# Designing a minibinder against a RelE/RelB antitoxin

The target is the antitoxin of a RelE/RelB toxin-antitoxin system from Actinomycetes.

Target sequence: MSPETSRHYASFTDARTHLRDVLDAAESGHTVTLMREGARSAVVSADRLRSFLAESLPSQAQVAHEDGAFVVFLANRPFVSEGATLDEALDDLVVSLREYALDWEDHLGKAPNHSGEWGLVQLINLSTDEQLADWVRAAQ

Starting binder: SEELYAELAEVFPDITEEEIEAYFRRYKRRRRRRYGFGESEEEIREKFEKLMRRMVRLIKRNRQ

Backbone model:
């Protein structure tokens, strides 16, 4: 197989030498795999991965207006936020999600009841604040 | 609180008190970042528990 068409790189040095080809392939929607010290990693388009995760993990968010406040919550996870406006409630929820993702990476990801949240954490990390707010809104 | 845990466990059976406290700590951090340190921890906890109970009520209503 020619190195110019490779989707698999057996070493870090080889992948580094061909980094432009790796990035071009990922941008085109291909998966590139790399071996390093017995571990296999993948390089993929961040935008395509984010879109797949957003579709695969719908937020199931719901909005209520109670006592003069907007309340936004996820029906399947204990995330809830509030604000005087919907935008404020969404901003609060986005911050909550980002702080969860940081805690997950720091220590929660090893806990049995959180180890399955890897996909949600990647969705959070790959999304802008506006993309997370849109992901919440899309449940309607 | 033990009342909040019992209410949350009705809708999230696998939730633990450690998780609830972690959600409280993140909520407290968000409030202090947004509004400063003017609120006492007790005031923040009261608001947190009220919000979580509101969520539980809304989830139960939607599951009917």

Every structure and binding verdict here comes from computation, not from experiment.

## The binder's loop and second helix

Problem: The binder's loop residue Phe12 rests against the target's Asn76, Arg77 and Pro78. In which direction does F12Y push predicted binding?

Solution: Downward, so the starting design remains the template, meaning the best design so far. Tyr12 hydrogen-bonds to the target's Arg77 backbone but leaves Asn76. Accommodating the hydroxyl may displace the ring.

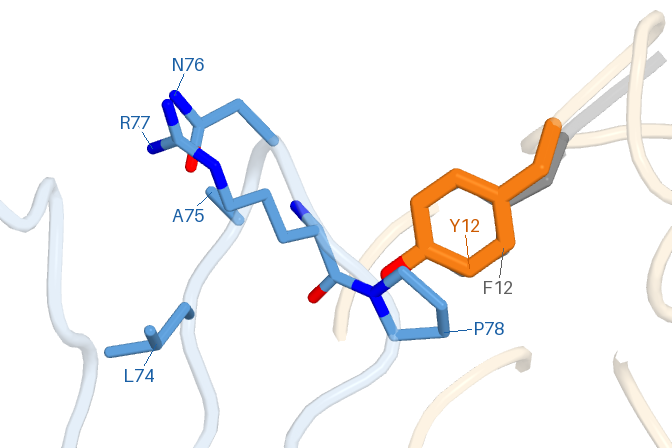
F12Y, with the old side chain gray, the new one orange and target residues Leu74 to Pro78 blue. Throughout, dashed lines are the polar contacts of just the one model drawn; the discussion ignores those that don't recur across predictions.

Problem: In the binder's second helix, Arg30 salt-bridges to target Asp92 and contacts Val95 and Ser96, while Arg34 grazes Glu88 and Asp92. Which is predicted to bind more tightly, the R30L/R34W variant or the template?

Solution: The template, by far. Leu30 touches target Asp92 and Val95 without polar bonds, and Trp34 hardly reaches Asp92. Removing two positive charges beside an acidic helix is the likely cost.

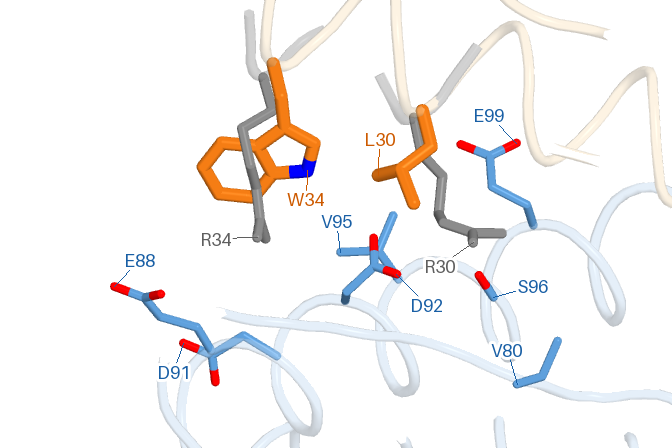
R30L and R34W near target Glu88, Asp92, Val95 and Ser96.

Problem: F12L changes the binder's contact with target Asn76 to Pro78, and R63K replaces a third-helix residue that brushes target Ala75. Is the prediction better, worse or a tie?

Solution: Worse. Leu12 keeps all three partners, while Lys63 has no lasting contact. Leucine may cover the loop less fully, though either replacement could be responsible.

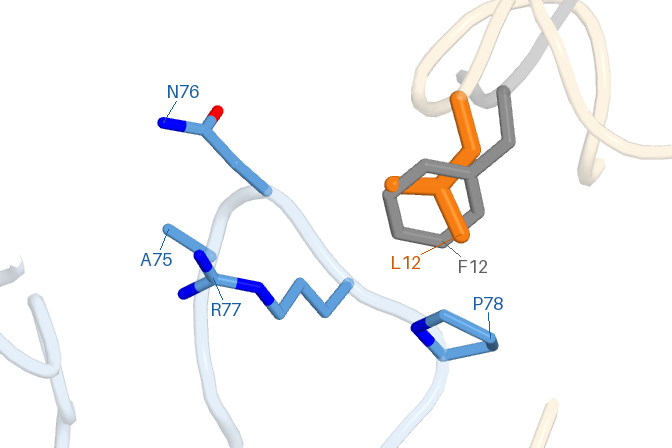
F12L beside target Ala75 to Pro78.

## The target's strands and neighboring loops

Problem: Leu51, in the binder's third helix, lies on the target's strand residues Val80 and Glu82. How does L51T rate for predicted binding?

Solution: Harmful, most likely. Thr51 retains both contacts and adds a hydrogen bond to Glu82, which apparently cannot make up for leucine's shape and nonpolar bulk.

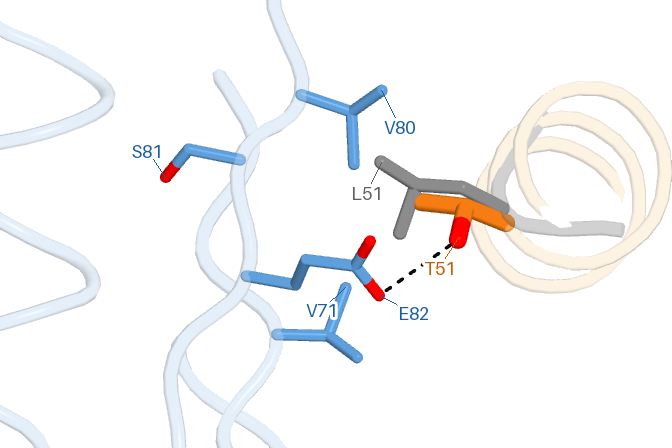
L51T beside target Val71, Val80, Ser81 and Glu82.

Problem: Lys47, in the same binder helix, has no stable target partner. Which way does K47A move predicted binding?

Solution: Nowhere much, and the template stays. Ala47 also makes no lasting contact, suggesting that this position contributes little.

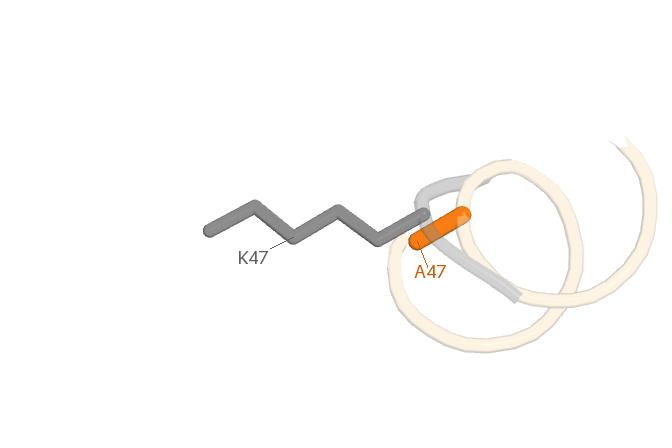
K47A, with no target residue near enough to draw.

Problem: L51E puts an acid where the binder's Leu51 meets target Val80 and Glu82. Does the variant or the template have the stronger computed binding?

Solution: The template does. Glu51 still touches Val80, but sits near the negative charge of Glu82, which probably repels it.

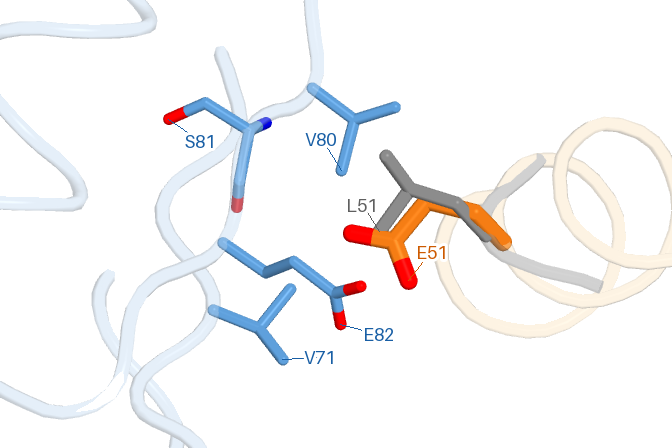
L51E facing target Val80 and Glu82.

Problem: F12I replaces the binder ring lying on target Asn76, Arg77 and Pro78. Is modelled binding better, worse or tied?

Solution: Worse. Ile12 holds Arg77 and Pro78 but loses Asn76. A branched chain seems a poor substitute for phenylalanine's flat face, a shape that often suits proline.

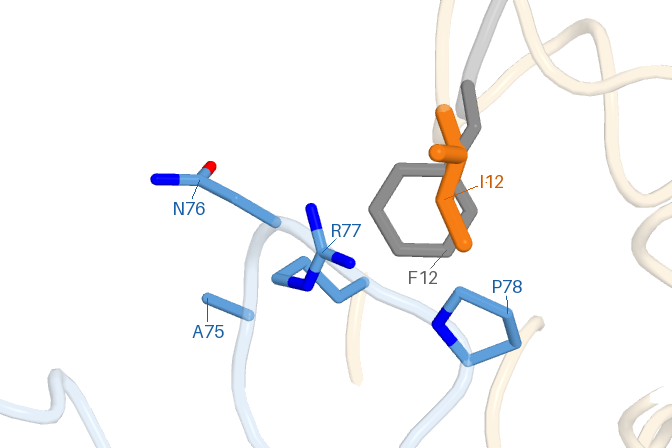
F12I beside target Asn76, Arg77 and Pro78.

Problem: Arg54, in the binder's third helix, forms salt bridges with target Glu66, Asp67 and Glu82. What is the expected effect of R54K?

Solution: Beneficial, most likely, and R54K enters the template. Lys54 leans on Glu66 and keeps only the Asp67 bridge in this model. With fewer bridges than before, the contacts do not explain the gain.

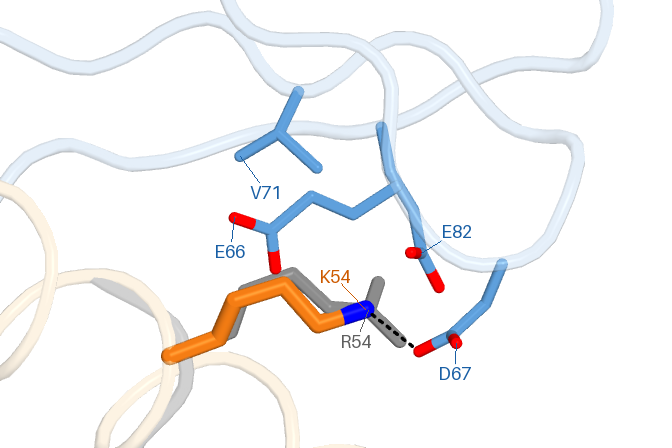
R54K among target Glu66, Asp67, Val71 and Glu82.

## Along the binder's second and third helices

Problem: The binder's Arg34 now pairs with target Asp92, and its Arg61 skims target Glu66. Where does R34H/R61E send predicted binding?

Solution: It stays about level, so neither replacement is kept. His34 and Glu61 both lack steady contacts, hinting that the Arg34 bridge is dispensable.

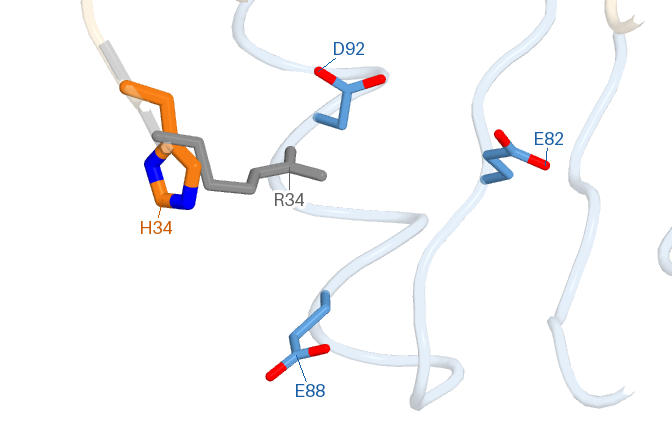
R34H near target Glu82, Glu88 and Asp92.

Problem: The binder's Arg26 lies against target Glu99 and Tyr100 and bridges to Asp103, while its Leu58 covers target Ala64 and Phe73. Which should bind more tightly in the model, R26Y/L58F or the template?

Solution: Neither; they look equivalent, and the template stands. Tyr26 trades the salt bridge for a hydrogen bond, and Phe58 additionally reaches target Glu66 and Val71. Both may be tolerated, or their effects may cancel.

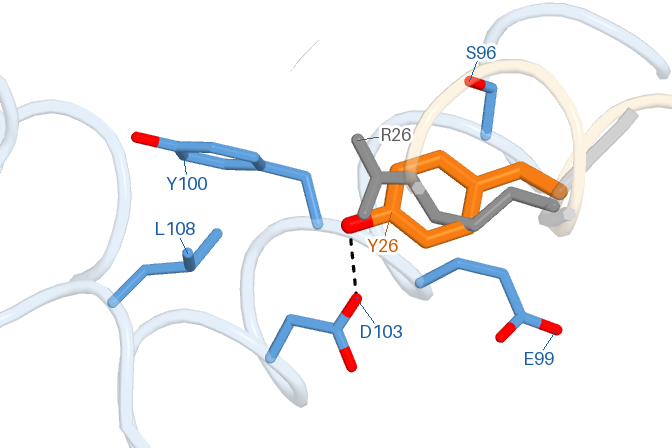
R26Y beside target Glu99, Tyr100 and Asp103.

Problem: Met55, in the binder's third helix, nestles against target Phe73, Pro78 and Val80. Is M55Q predicted to be better, worse or a tie?

Solution: Better, and it joins the template. Gln55 keeps those contacts and hydrogen-bonds to the target backbone at Leu74, Arg77 and Phe79. Its amide both donates and accepts hydrogen bonds, probably satisfying backbone groups that methionine only covers.

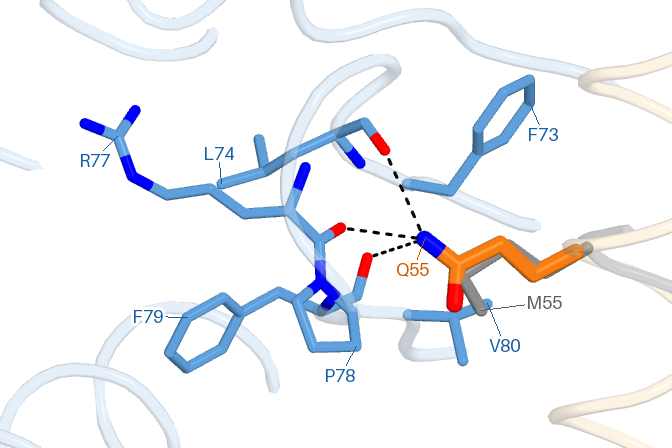
M55Q among target Phe73, Leu74 and Arg77 to Val80.

Problem: The binder's Leu58 touches target Ala64 and Phe73, and its Asn62 hydrogen-bonds to target Gln62. How does L58I/N62T rate for computed binding?

Solution: Probably harmful. Thr62 preserves the hydrogen bond, but Ile58 loses Ala64. That thinner packing is a plausible cause, although the pair cannot be separated.

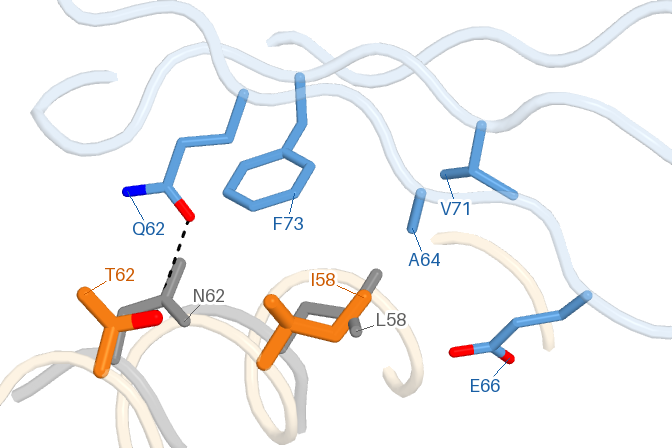
L58I and N62T near target Gln62, Ala64 and Phe73.

Problem: The binder's Lys50 only grazes target Asp67, while its Gln55 bonds to the target backbone at Leu74, Arg77 and Phe79. In which direction does K50R/Q55A push predicted binding?

Solution: Steeply downward. Arg50 finds no steady partner, and Ala55 touches only target Val80. Losing glutamine's hydrogen bonds and reach is the likelier explanation, though not an isolated one.

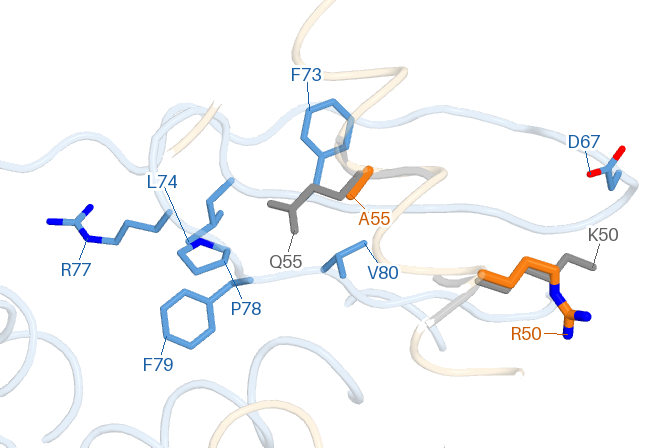
Q55A and K50R with target Asp67, Phe73, Leu74 and Arg77 to Val80.

## Around the target's Pro78 and acidic helix

Problem: The binder's Phe12 sits on target Asn76 to Pro78, and its Arg29 pairs with target Glu99. Which has the tighter predicted binding, F12V/R29E or the template?

Solution: The template, by a wide margin. Val12 scarcely reaches Asn76, and Glu29 loses the salt bridge. Reduced loop coverage and a charge reversal near an acidic surface may both contribute.

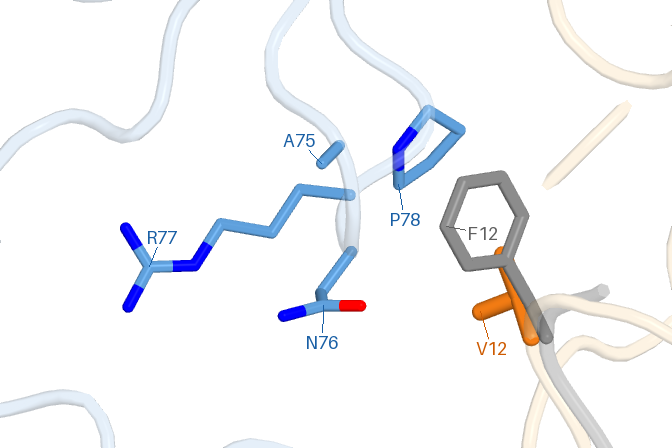
F12V beside target Ala75 to Pro78.

Problem: The binder's Arg34 bridges to target Asp92, and its Leu51 spans target Val80, Ser81 and Glu82. Is the forecast for R34K/L51I better, worse or a tie?

Solution: Far worse. Lys34 keeps the bridge, while Ile51 exchanges target Ser81 for Val71. The binder's Gln55 also loses its contacts with target Phe79 and Val80. Isoleucine's branching may disturb this neighbor, but R34K could share the blame.

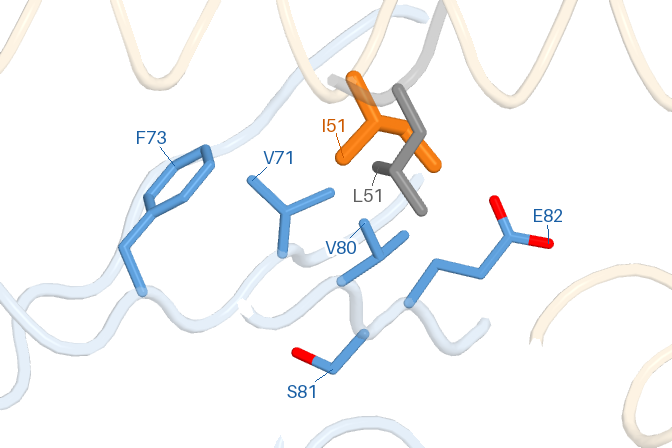
L51I among target Val71, Phe73 and Val80 to Glu82.

Problem: The binder's Gln55 combines backbone hydrogen bonds with packing against target Phe73, Pro78 and Val80. How does Q55V rate for expected binding?

Solution: Very harmful, most likely. Val55 retains Phe73 and Val80 but loses Pro78 and the hydrogen bonds. This single replacement suggests that the site needs both length and a polar tip.

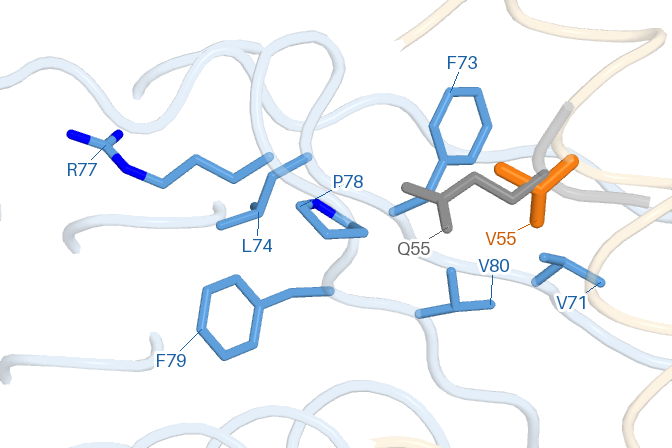
Q55V among target Phe73, Leu74 and Arg77 to Val80.

## The rim of the interface

Problem: The binder's second-helix Glu19 hydrogen-bonds to target Asn113 and His114, and its third-helix Asn62 to target Gln62. Which way does E19D/N62R shift computed binding?

Solution: Upward, and both replacements enter the template. Asp19 keeps its predecessor's bonds, Arg62 lies along target Gln62 and Ala75, and the binder's Asp14 gains a backbone hydrogen bond to target Asn113. The shorter acid may draw that loop closer, or arginine's added packing may help.

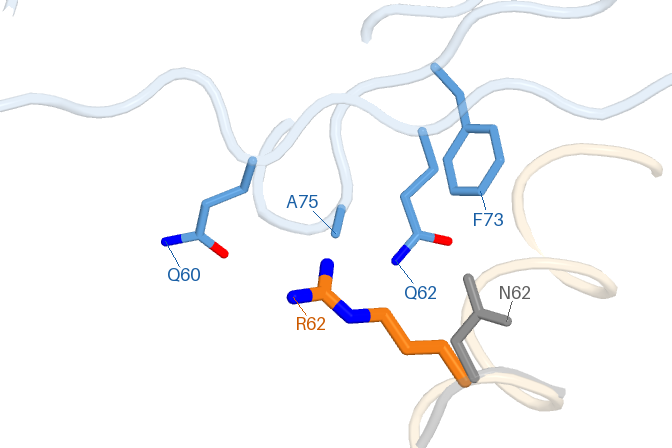
N62R near target Gln60, Gln62, Phe73 and Ala75.

Problem: Ala22 and Tyr27, in the binder's second helix, make no consistent target contact. Does A22E/Y27F or the template bind more tightly in the prediction?

Solution: They look alike, so the template is retained. Glu22 hydrogen-bonds to target His107 but approaches the like-charged Asp103, perhaps offsetting the benefit. Phe27 remains unengaged.

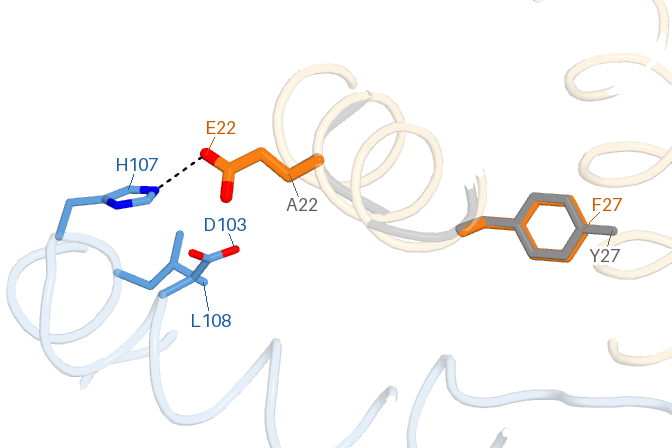
A22E and Y27F with target Asp103, His107 and Leu108.

## The whole interface

The best design carries E19D, R54K, M55Q and N62R. It is predicted to bind far better than the start, with a confidently modelled interface.

Final binder: SEELYAELAEVFPDITEEDIEAYFRRYKRRRRRRYGFGESEEEIREKFEKLMRKQVRLIKRRRQ

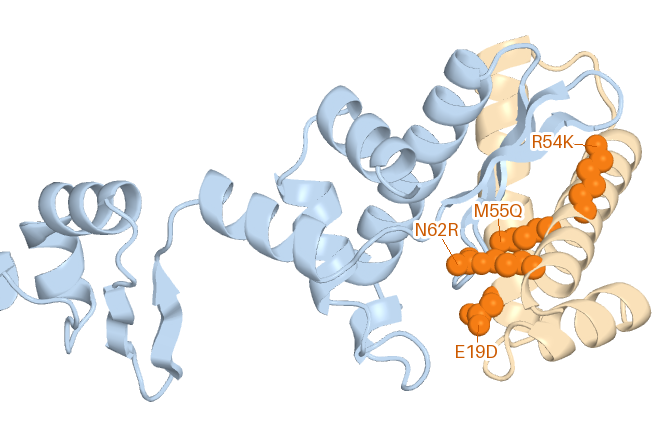
The final complex, with the target pale blue, the binder pale orange and the replaced side chains as orange spheres.

The predictions favor a binder that closely fits the target's stretch from Phe73 to Glu82. That means phenylalanine at binder position 12 against the Pro78 loop, leucine at 51 over Val80, and glutamine at 55 to bond with the backbone. Binder position 58 appears to suit a hydrophobic side chain that reaches both Ala64 and Phe73 on the target.

Around this center, they favor lysine at binder position 54 and, as a pair, Asp19 and Arg62. Second-helix arginines, including Arg30, complement the target's Asp92, Glu99 and Asp103, although not every bridge seems necessary.

They argue against side chains that branch close to the backbone at binder positions 12, 51 and 55, an acid at 51, and tyrosine at 12. An added hydrogen bond looks most useful when the existing packing survives alongside it.